The surface this antibody Fv covers lies in the C-terminal half of a Sphingomonadaceae formate dehydrogenase sequence, possibly one domain of the enzyme. It is largely helical, with a patch of small proline, alanine and threonine side chains bordered by acidic residues and arginines.

Target: MSDHAMMSTDERLAYMAEHILRNFATRGEDEAIEATAEHIGLYWDPSMKARATAMADEPGVPLSEAARAVFRRLGEEQPLT

Starting design: VH: QVQLQESGPGLVKPSETLSLTCTVSGFSVSRYNLHWVRQAPGKGLEWLGVITRKGQTGYNTPFTSRLTISVDTSKNQFSLKLSSVTAADTAVYYCARQYNKPFDHWGQGTLVTVSS VL: EIVLTQSPDFQSVTPKEKVTITCRASQSVELVLHWYQQKPDQSPKLLIKHASILHSGIPSRFSGSGSGTDFTLTINSLEAEDAATYYCQQSSSKPYTFGQGTKLEIK

Predicted structure:
């Protein structure tokens, strides 16, 4: 309870992305990043996705390399089909 | 050095096809979503369409029947074809790279004039 | 289609003064609104991304704010080299759209 109450929005988004990444870890790094970005694209609220894509390019935001790659990949739009 | 450069004929006759190529360096065309944008003389910017890093295209509504965007990975190039042009298609044409939503690098632009 | 309306269309300003340009979207674009500078006979140059993030190499006198439908570009102390046309652009949903532009001139 208290540990979660102390996390900022940015910290929580980074934590969630890393948790999802671990669920795809057996696919290899590039596929795990892609699958995590697809999952986020399907299930996260629009405001969460918008903040996540901004975080990828914001100086000073603490993200792992993999989480940053996920959020950057999220910023690429899916095909219209 | 990320660079994009448009090339193609500067004069196109009405009813013919406008064909442009964007040659890129400093990155692979297969890694980014790539866009065409145009600007009629004295006017604002108009988004034409995209080819995604996965090779899929999306076109602005007025152009869906006339516009084709394609990529040649072996030459590190992507291209625009706009059929059945009229004087209204006279513009400066830009290619641009999309990096995490905005267009972070643009070509220098090339003027295409549609005239008899 | 999301329409972006900039204000003003044109402004003549004195060096060192603060300049504010607004962009209003017809529906929410969240944070996915970017600002470009275009000088005569040049391609657009990215200034501000995701409403408020300064792009690499852009002077700190430029800043952006806003979310949803209302956005502002600010130039804190105008310099002569800032004479240009400024465009907002959304890439929240296709088709991507630009504002009509705001032309700044130096008095």
């Amino acid at each position: 309870m208290s540990d979660h109450a102390m996390m900022s929005t940015d910290e929580r988004l980074a934590y969630m992305a890393e948790h999802i990444l671990r669920n795809f870890a057996t696919r290899g790094e590039d596929e795990a990043i892609e699958a995590t970005a697809e999952h986020i694209g399907l299930y996260w609220d629009p405001s969460m996705k918008a903040r996540a894509t901004a975080m990828a390019d914001e100086p000073g935001v603490p993200l792992s390399e993999a989480a940053r790659a996920v959020f950057r990949r999220l910023g690429e739009e899916q095909p219209l089909t | 050095q990320v660079q994009l450069q448009e090339s193609g004929p500067g004069l196109v006759k009405p009813s013919e096809t406008l064909s442009l190529t964007c040659t890129v360096s400093g990155f692979s065309v297969s890694r980014y979503n790539l866009h065409w944008v145009r600007q009629a003389p004295g006017k604002g910017l108009e988004w034409l369409g995209v080819i995604t890093r996965k090779g899929q295209t999306g076109y602005n509504t007025p152009f869906t029947s006339r516009l084709t965007i394609s990529v040649d990975t072996s030459k590190n190039q992507f291209s625009l074809k706009l059929s059945s042009v009229t004087a209204a298609d006279t513009a400066v044409y830009y290619c641009a790279r999309q990096y995490n939503k905005p267009f972070d690098h643009w070509g220098q632009g090339t003027l295409v004039t549609v005239s008899s | 289609e999301i329409v972006l309306t900039q204000s003003p269309d044109f402004q003549s300003v004195t060096p060192k003064e603060k300049v504010t340009i607004t962009c209003r979207a017809s529906q929410s674009v969240e944070l996915v609104l970017h600002w470009y500078q275009q000088k005569p006979d040049q391609s657009p140059k990215l200034l501000i991304k995701h409403a408020s993030i300064l792009h690499s190499g852009i002077p700190s006198r430029f800043s952006g704010s806003g979310s949803g439908t209302d956005f502002t570009l600010t130039i804190n102390s105008l310099e002569a080299e800032d004479a240009a046309t400024y465009y907002c652009q959304q890439s929240s949903s296709k088709p991507y759209t630009f504002g009509q532009g705001t032309k700044l001139e130096i008095k």

Numbering is sequential along each chain, rather than following an antibody scheme. Nothing here comes from experiment: the structures and the effects on binding are all computational predictions. Each trial mutates the best design so far, called the parent.

## Trial 1: light-chain L31P

Light-chain Leu31, in CDR-L1, rests against target Ala50 and Arg51. With proline in its place, predicted affinity falls sharply, and no reliable complex emerges. Proline shortens the hydrophobic reach and restricts the backbone, either of which could unseat the loop.

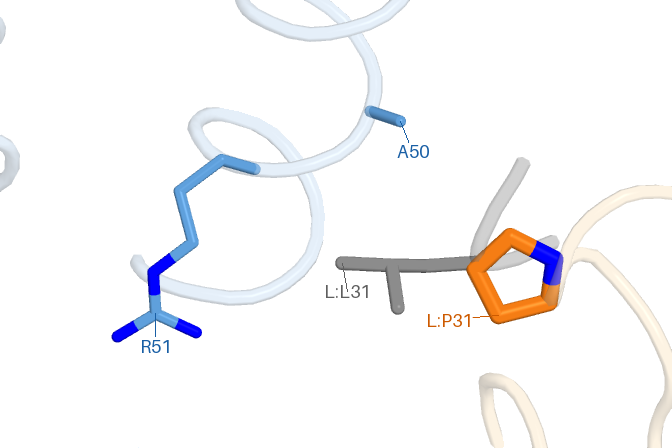
Light-chain L31P, with the old side chain in gray, the new one in orange, and target Ala50 and Arg51 in blue. Each close-up shows one of several predicted models, with close polar atoms joined by dashes; the discussion ignores those that don't recur across predictions.

## Trial 2: heavy-chain N100D, light-chain Y96F

Heavy-chain Asn100, in CDR-H3, hydrogen-bonds to target Asp57 and the Thr53 backbone, and lies against Arg72. Light-chain Tyr96, in CDR-L3, has no consistent contact. The pair scores far below the parent, with no dependable pose. Aspartate would replace a hydrogen-bond donor with a negative charge beside target Asp57, a plausible cause, though neither mutation is tested alone.

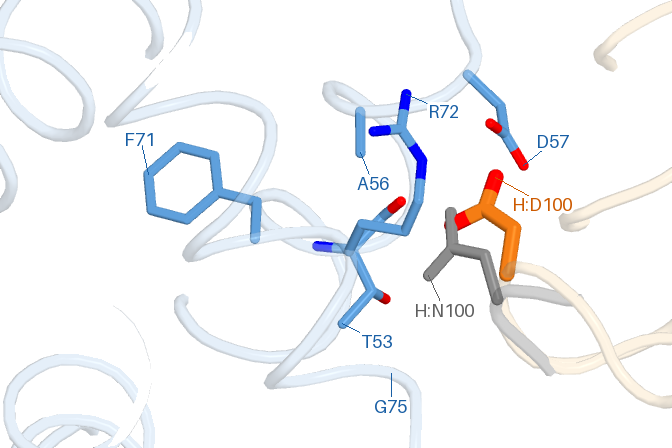
Heavy-chain N100D, overlaid on the parent's pose, with target Thr53, Asp57 and Arg72.

## Trial 3: light-chain H50G

In CDR-L2, light-chain His50 covers target Thr53 and Ala54. Removing its side chain is predicted to be very damaging. The binder's placement becomes uncertain, perhaps because glycine leaves a gap over these small residues and loosens the loop.

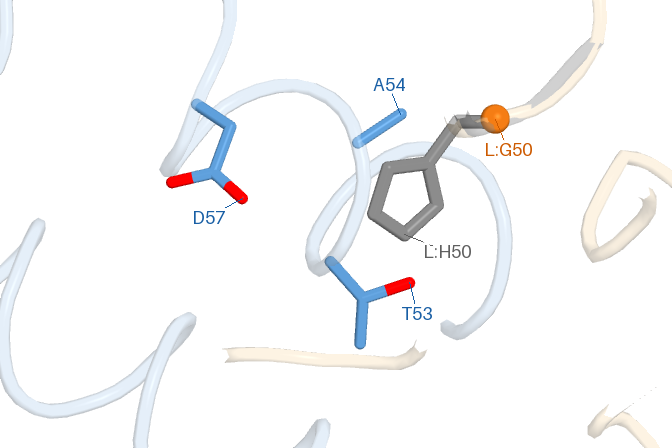
Light-chain H50G, overlaid on the parent's pose, with target Thr53, Ala54 and Asp57.

## Trial 4: light-chain K49L

Light-chain Lys49, a framework residue, leans on target Asp57. Leucine is expected to reduce affinity greatly, and gives no trustworthy pose. An acidic partner probably favors lysine's positive charge over a branched hydrocarbon.

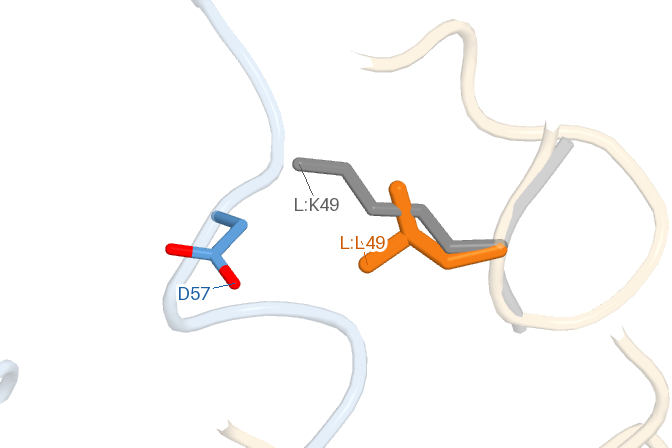
Light-chain K49L beside target Asp57.

## Trial 5: heavy-chain N33F

Heavy-chain Asn33, in CDR-H1, only grazes target Glu76. The phenylalanine variant is predicted to bind far worse and cannot be placed reliably. So faint a contact does not explain the loss, although a large ring may crowd this polar spot.

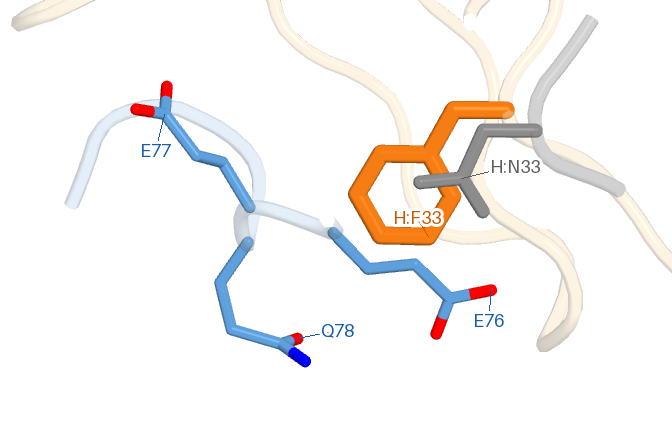
Heavy-chain N33F near target Glu76, Glu77 and Gln78.

## Trial 6: heavy-chain K101M, light-chain S52K

The parent is still the starting design, where heavy-chain Lys101 (CDR-H3) touches target Gly75 and light-chain Ser52 (CDR-L2) has no lasting contact. Predicted affinity rises, and both mutations carry forward.

Heavy-chain Met101 keeps target Gly75 and, along with its neighbor Asn100, gains packing against target Thr53. Light-chain Lys52 sits near target Arg51, a potentially repulsive pairing. Methionine's uncharged packing seems the likelier benefit, but the two effects are not separated.

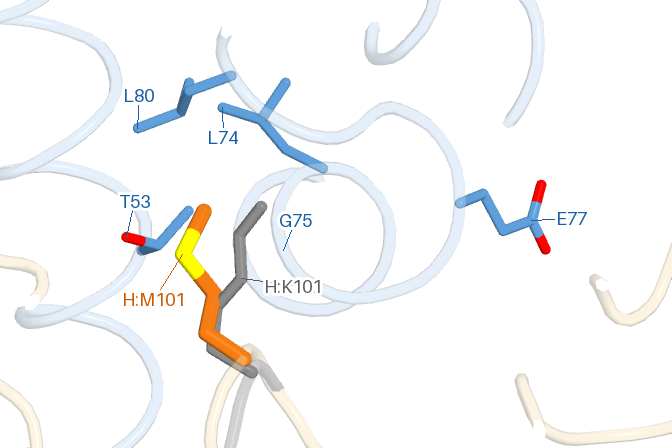
Heavy-chain K101M with target Thr53, Gly75 and Leu80.

## Trial 7: light-chain E30R and I53M

Light-chain Glu30 (CDR-L1) lies over target Pro46, Ser47 and Ala50, while light-chain Ile53 (CDR-L2) meets target Ala54, Asp57 and Glu58. Together the mutations score far below the parent, leaving no credible pose. Either the charge reversal or the loss of isoleucine's branched shape could be responsible.

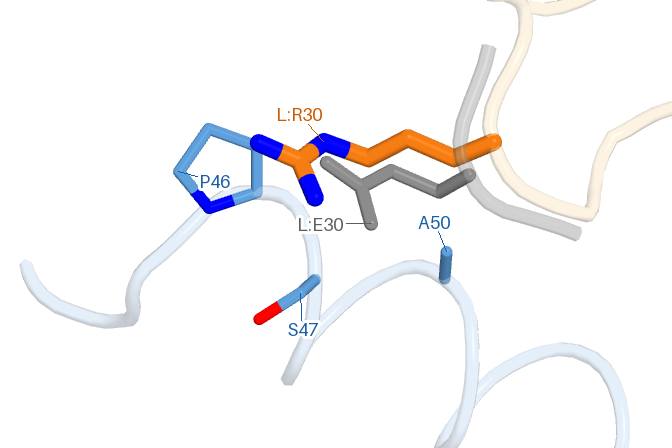
Light-chain E30R with target Pro46, Ser47 and Ala50.

## Trial 8: heavy-chain N33K and R53V

In this parent, heavy-chain Asn33 hydrogen-bonds to the target's Glu76 backbone. Heavy-chain Arg53 (CDR-H2) forms salt bridges with target Glu34 and Glu77, despite lying near Arg73. Predicted affinity falls steeply, and the binding geometry is unresolved. Valine cannot form those bridges and lysine may miss the backbone bond, so both could contribute.

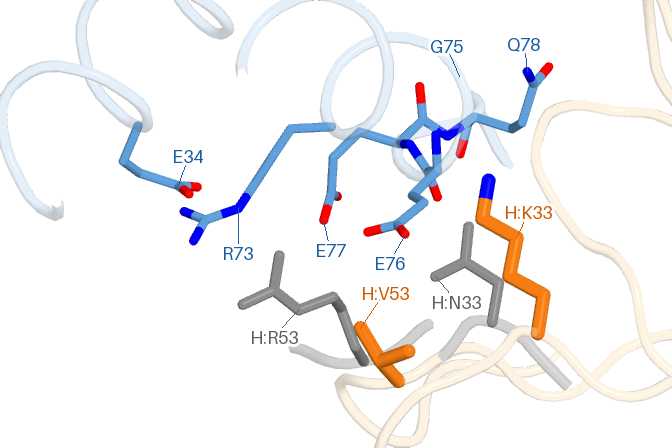
Heavy-chain N33K and R53V with target Glu34, Arg73, Glu76 and Glu77.

## Trial 9: light-chain K94G

Light-chain Lys94, in CDR-L3, brushes target Pro79. Glycine is predicted to be advantageous, and this variant becomes the parent. It makes only glancing contact with target Pro79, Leu80 and Thr81, while light-chain Leu31 picks up target Ala50. These contacts explain little, but removing a long, charged side chain may ease the approach of the target's tail.

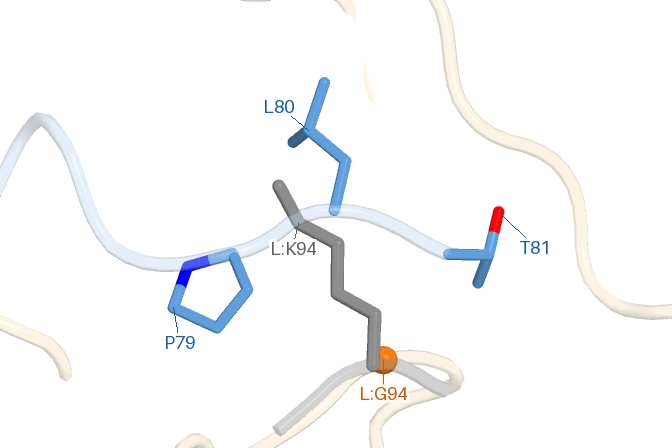
Light-chain K94G near target Pro79, Leu80 and Thr81.

## Trial 10: heavy-chain N100Q

Heavy-chain Asn100 still hydrogen-bonds to target Asp57 and the Thr53 backbone; glutamine offers the same amide one methylene farther out. The variant is predicted to bind much worse, with no settled pose. This suggests that the site depends on the amide's exact reach as well as its chemistry.

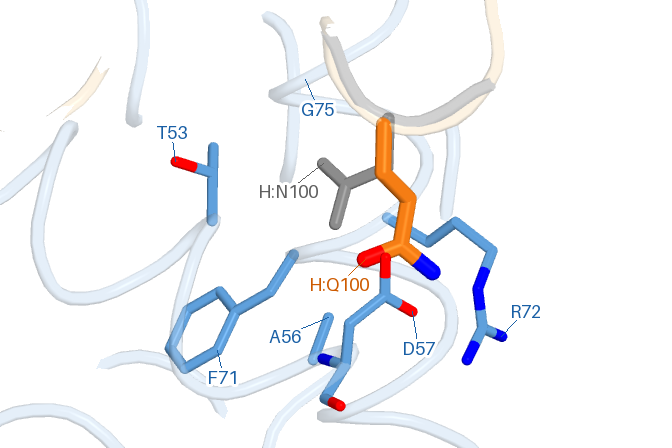
Heavy-chain N100Q, overlaid on the parent's pose, with target Thr53, Asp57 and Arg72.

## Trial 11: light-chain E30Y

Light-chain Glu30 contacts target Pro46, Ser47 and Ala50. Tyrosine is expected to enhance affinity, and the mutation is kept. The ring touches the same residues, so the gain probably reflects a better match: an aromatic face can lie against proline and alanine, which offer a carboxylate no countercharge.

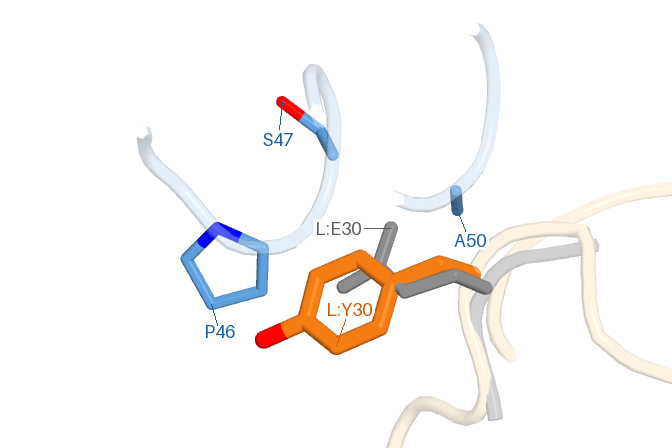
Light-chain E30Y over target Pro46, Ser47 and Ala50.

## Trial 12: light-chain S92M and G94N

In CDR-L3, light-chain Ser92 makes no regular contact, and Gly94 skims target Leu80 and Thr81. The double mutant scores above the parent and replaces it.

Light-chain Met92 nestles against target Pro46, Leu80 and Thr81, forming a backbone-to-backbone hydrogen bond with Leu80, while light-chain Asn94 just reaches target Gln78 and Pro79. Heavy-chain Gln98 gains a hydrogen bond to target Gln78, and heavy-chain Met101 trades target Thr53 for Leu80 and a backbone bond with Gly75. Methionine at light-chain 92 may help hold the tail against the binder, though it is not tested alone.

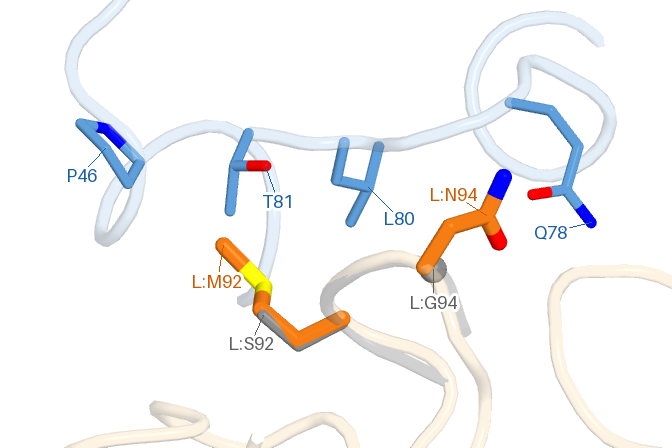
Light-chain S92M and G94N with target Pro46, Gln78, Leu80 and Thr81.

## Trial 13: heavy-chain N100Y, light-chain Y30H

Heavy-chain Asn100 bonds to target Thr53 and Asp57, and light-chain Tyr30 covers target Pro46, Ser47 and Ala50. Changing both is predicted to be severely damaging, and no convincing complex results. Tyrosine is probably too bulky for the asparagine's site, although the histidine may also contribute.

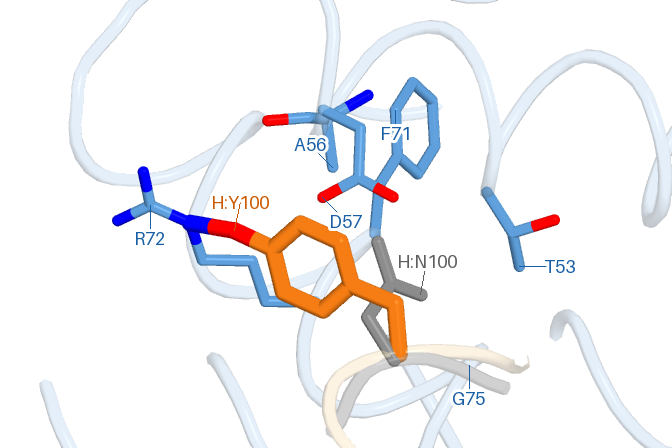
Heavy-chain N100Y among target Thr53, Asp57, Phe71 and Arg72.

## Trial 14: light-chain Y30E

This mutation returns light-chain Tyr30, on target Pro46, Ser47 and Ala50, to the original glutamate. Predicted affinity falls, so tyrosine stays. Glutamate keeps the same neighbors, again suggesting that the ring suits them better. Elsewhere, heavy-chain Gln98 and Met101 lose their hydrogen bonds to the target. Met101 shifts from target Leu80 to Thr53, while heavy-chain Val50 and Thr52 take up contact with Leu80.

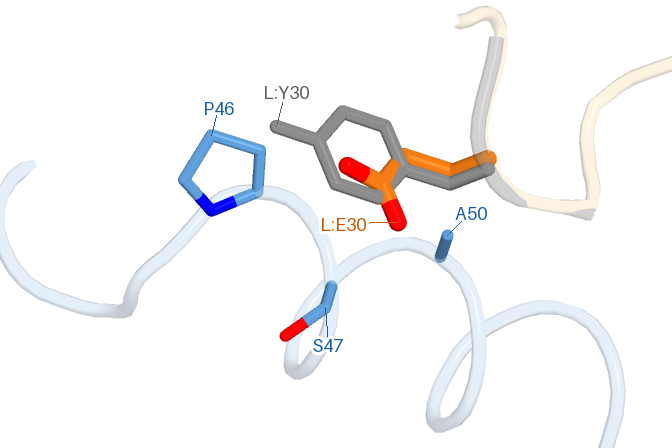
Light-chain Y30E over target Pro46, Ser47 and Ala50.

## Trial 15: heavy-chain N100F

Here phenylalanine alone replaces heavy-chain Asn100, the partner of target Thr53 and Asp57. The variant scores far below the parent, and its orientation is uncertain. The ring can make neither side-chain hydrogen bond; every substitution tried here is consistent with a need for a short, neutral donor.

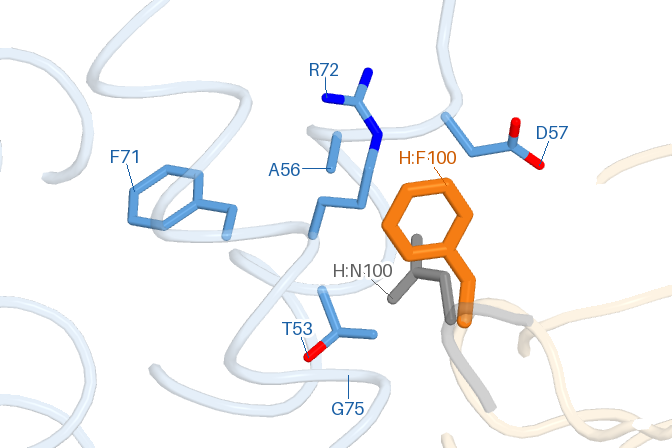
Heavy-chain N100F among target Thr53, Asp57, Phe71 and Arg72.

## Trial 16: light-chain Y30D and M92H

Light-chain Tyr30 and Met92 share target Pro46, with the former also covering Ser47 and Ala50 and the latter Leu80 and Thr81. The pair of mutations is expected to reduce affinity greatly. Light-chain Asp30 retains only target Ser47 and Ala50, and light-chain His92 merely grazes target Pro79. Heavy-chain Arg53 and Lys54 lose salt bridges to target Glu76 and Glu34, respectively, and heavy-chain Gln98 loses its hydrogen bond. Reduced nonpolar packing may unsettle the wider interface, though each mutation's share is unknown.

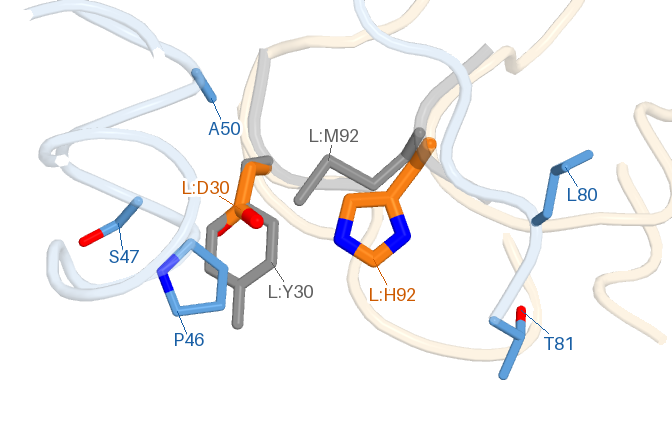
Light-chain Y30D and M92H with target Pro46, Ser47, Ala50, Leu80 and Thr81.

## The resulting design

The best design comes from trial 12 and is predicted to bind far better than the start, with a confidently modelled interface. It carries heavy-chain K101M and light-chain E30Y, S52K, S92M and K94N.

Final design: VH: QVQLQESGPGLVKPSETLSLTCTVSGFSVSRYNLHWVRQAPGKGLEWLGVITRKGQTGYNTPFTSRLTISVDTSKNQFSLKLSSVTAADTAVYYCARQYNMPFDHWGQGTLVTVSS VL: EIVLTQSPDFQSVTPKEKVTITCRASQSVYLVLHWYQQKPDQSPKLLIKHAKILHSGIPSRFSGSGSGTDFTLTINSLEAEDAATYYCQQSMSNPYTFGQGTKLEIK

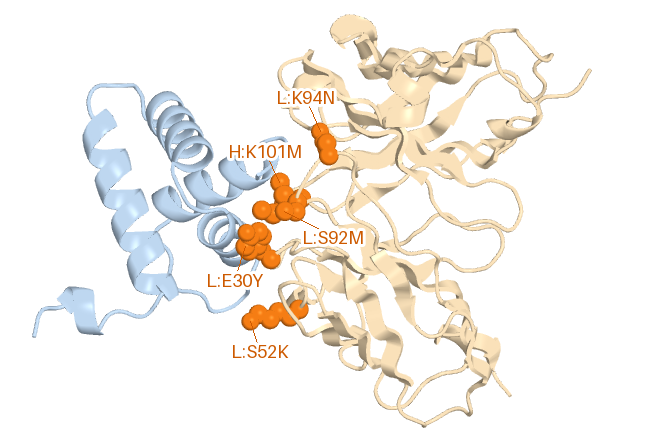
The final complex, with the target in pale blue, the binder in pale orange, and side chains that differ from the start as orange spheres.

## What the target wants

At the acidic sites, the predictions favor precisely placed donors and positive charges. Target Asp57 pairs with heavy-chain Asn100 and light-chain Lys49. Target Glu34, Glu76 and Glu77 meet heavy-chain Arg53, supported by Lys54 and the small amide of Asn33.

Over the target's small helical residues, they favor substantial packing side chains: light-chain Tyr30, Leu31 and His50. Toward the tail, they favor methionines at light-chain 92 and heavy-chain 101, although each arrives with a second mutation, and a small, uncharged residue at light-chain 94.

The predictions argue against lengthening, charging or adding a ring to heavy-chain Asn100, and against bulk at heavy-chain 33. On the light chain, they disfavor an acid at 30, proline at 31, leucine at 49 and glycine at 50.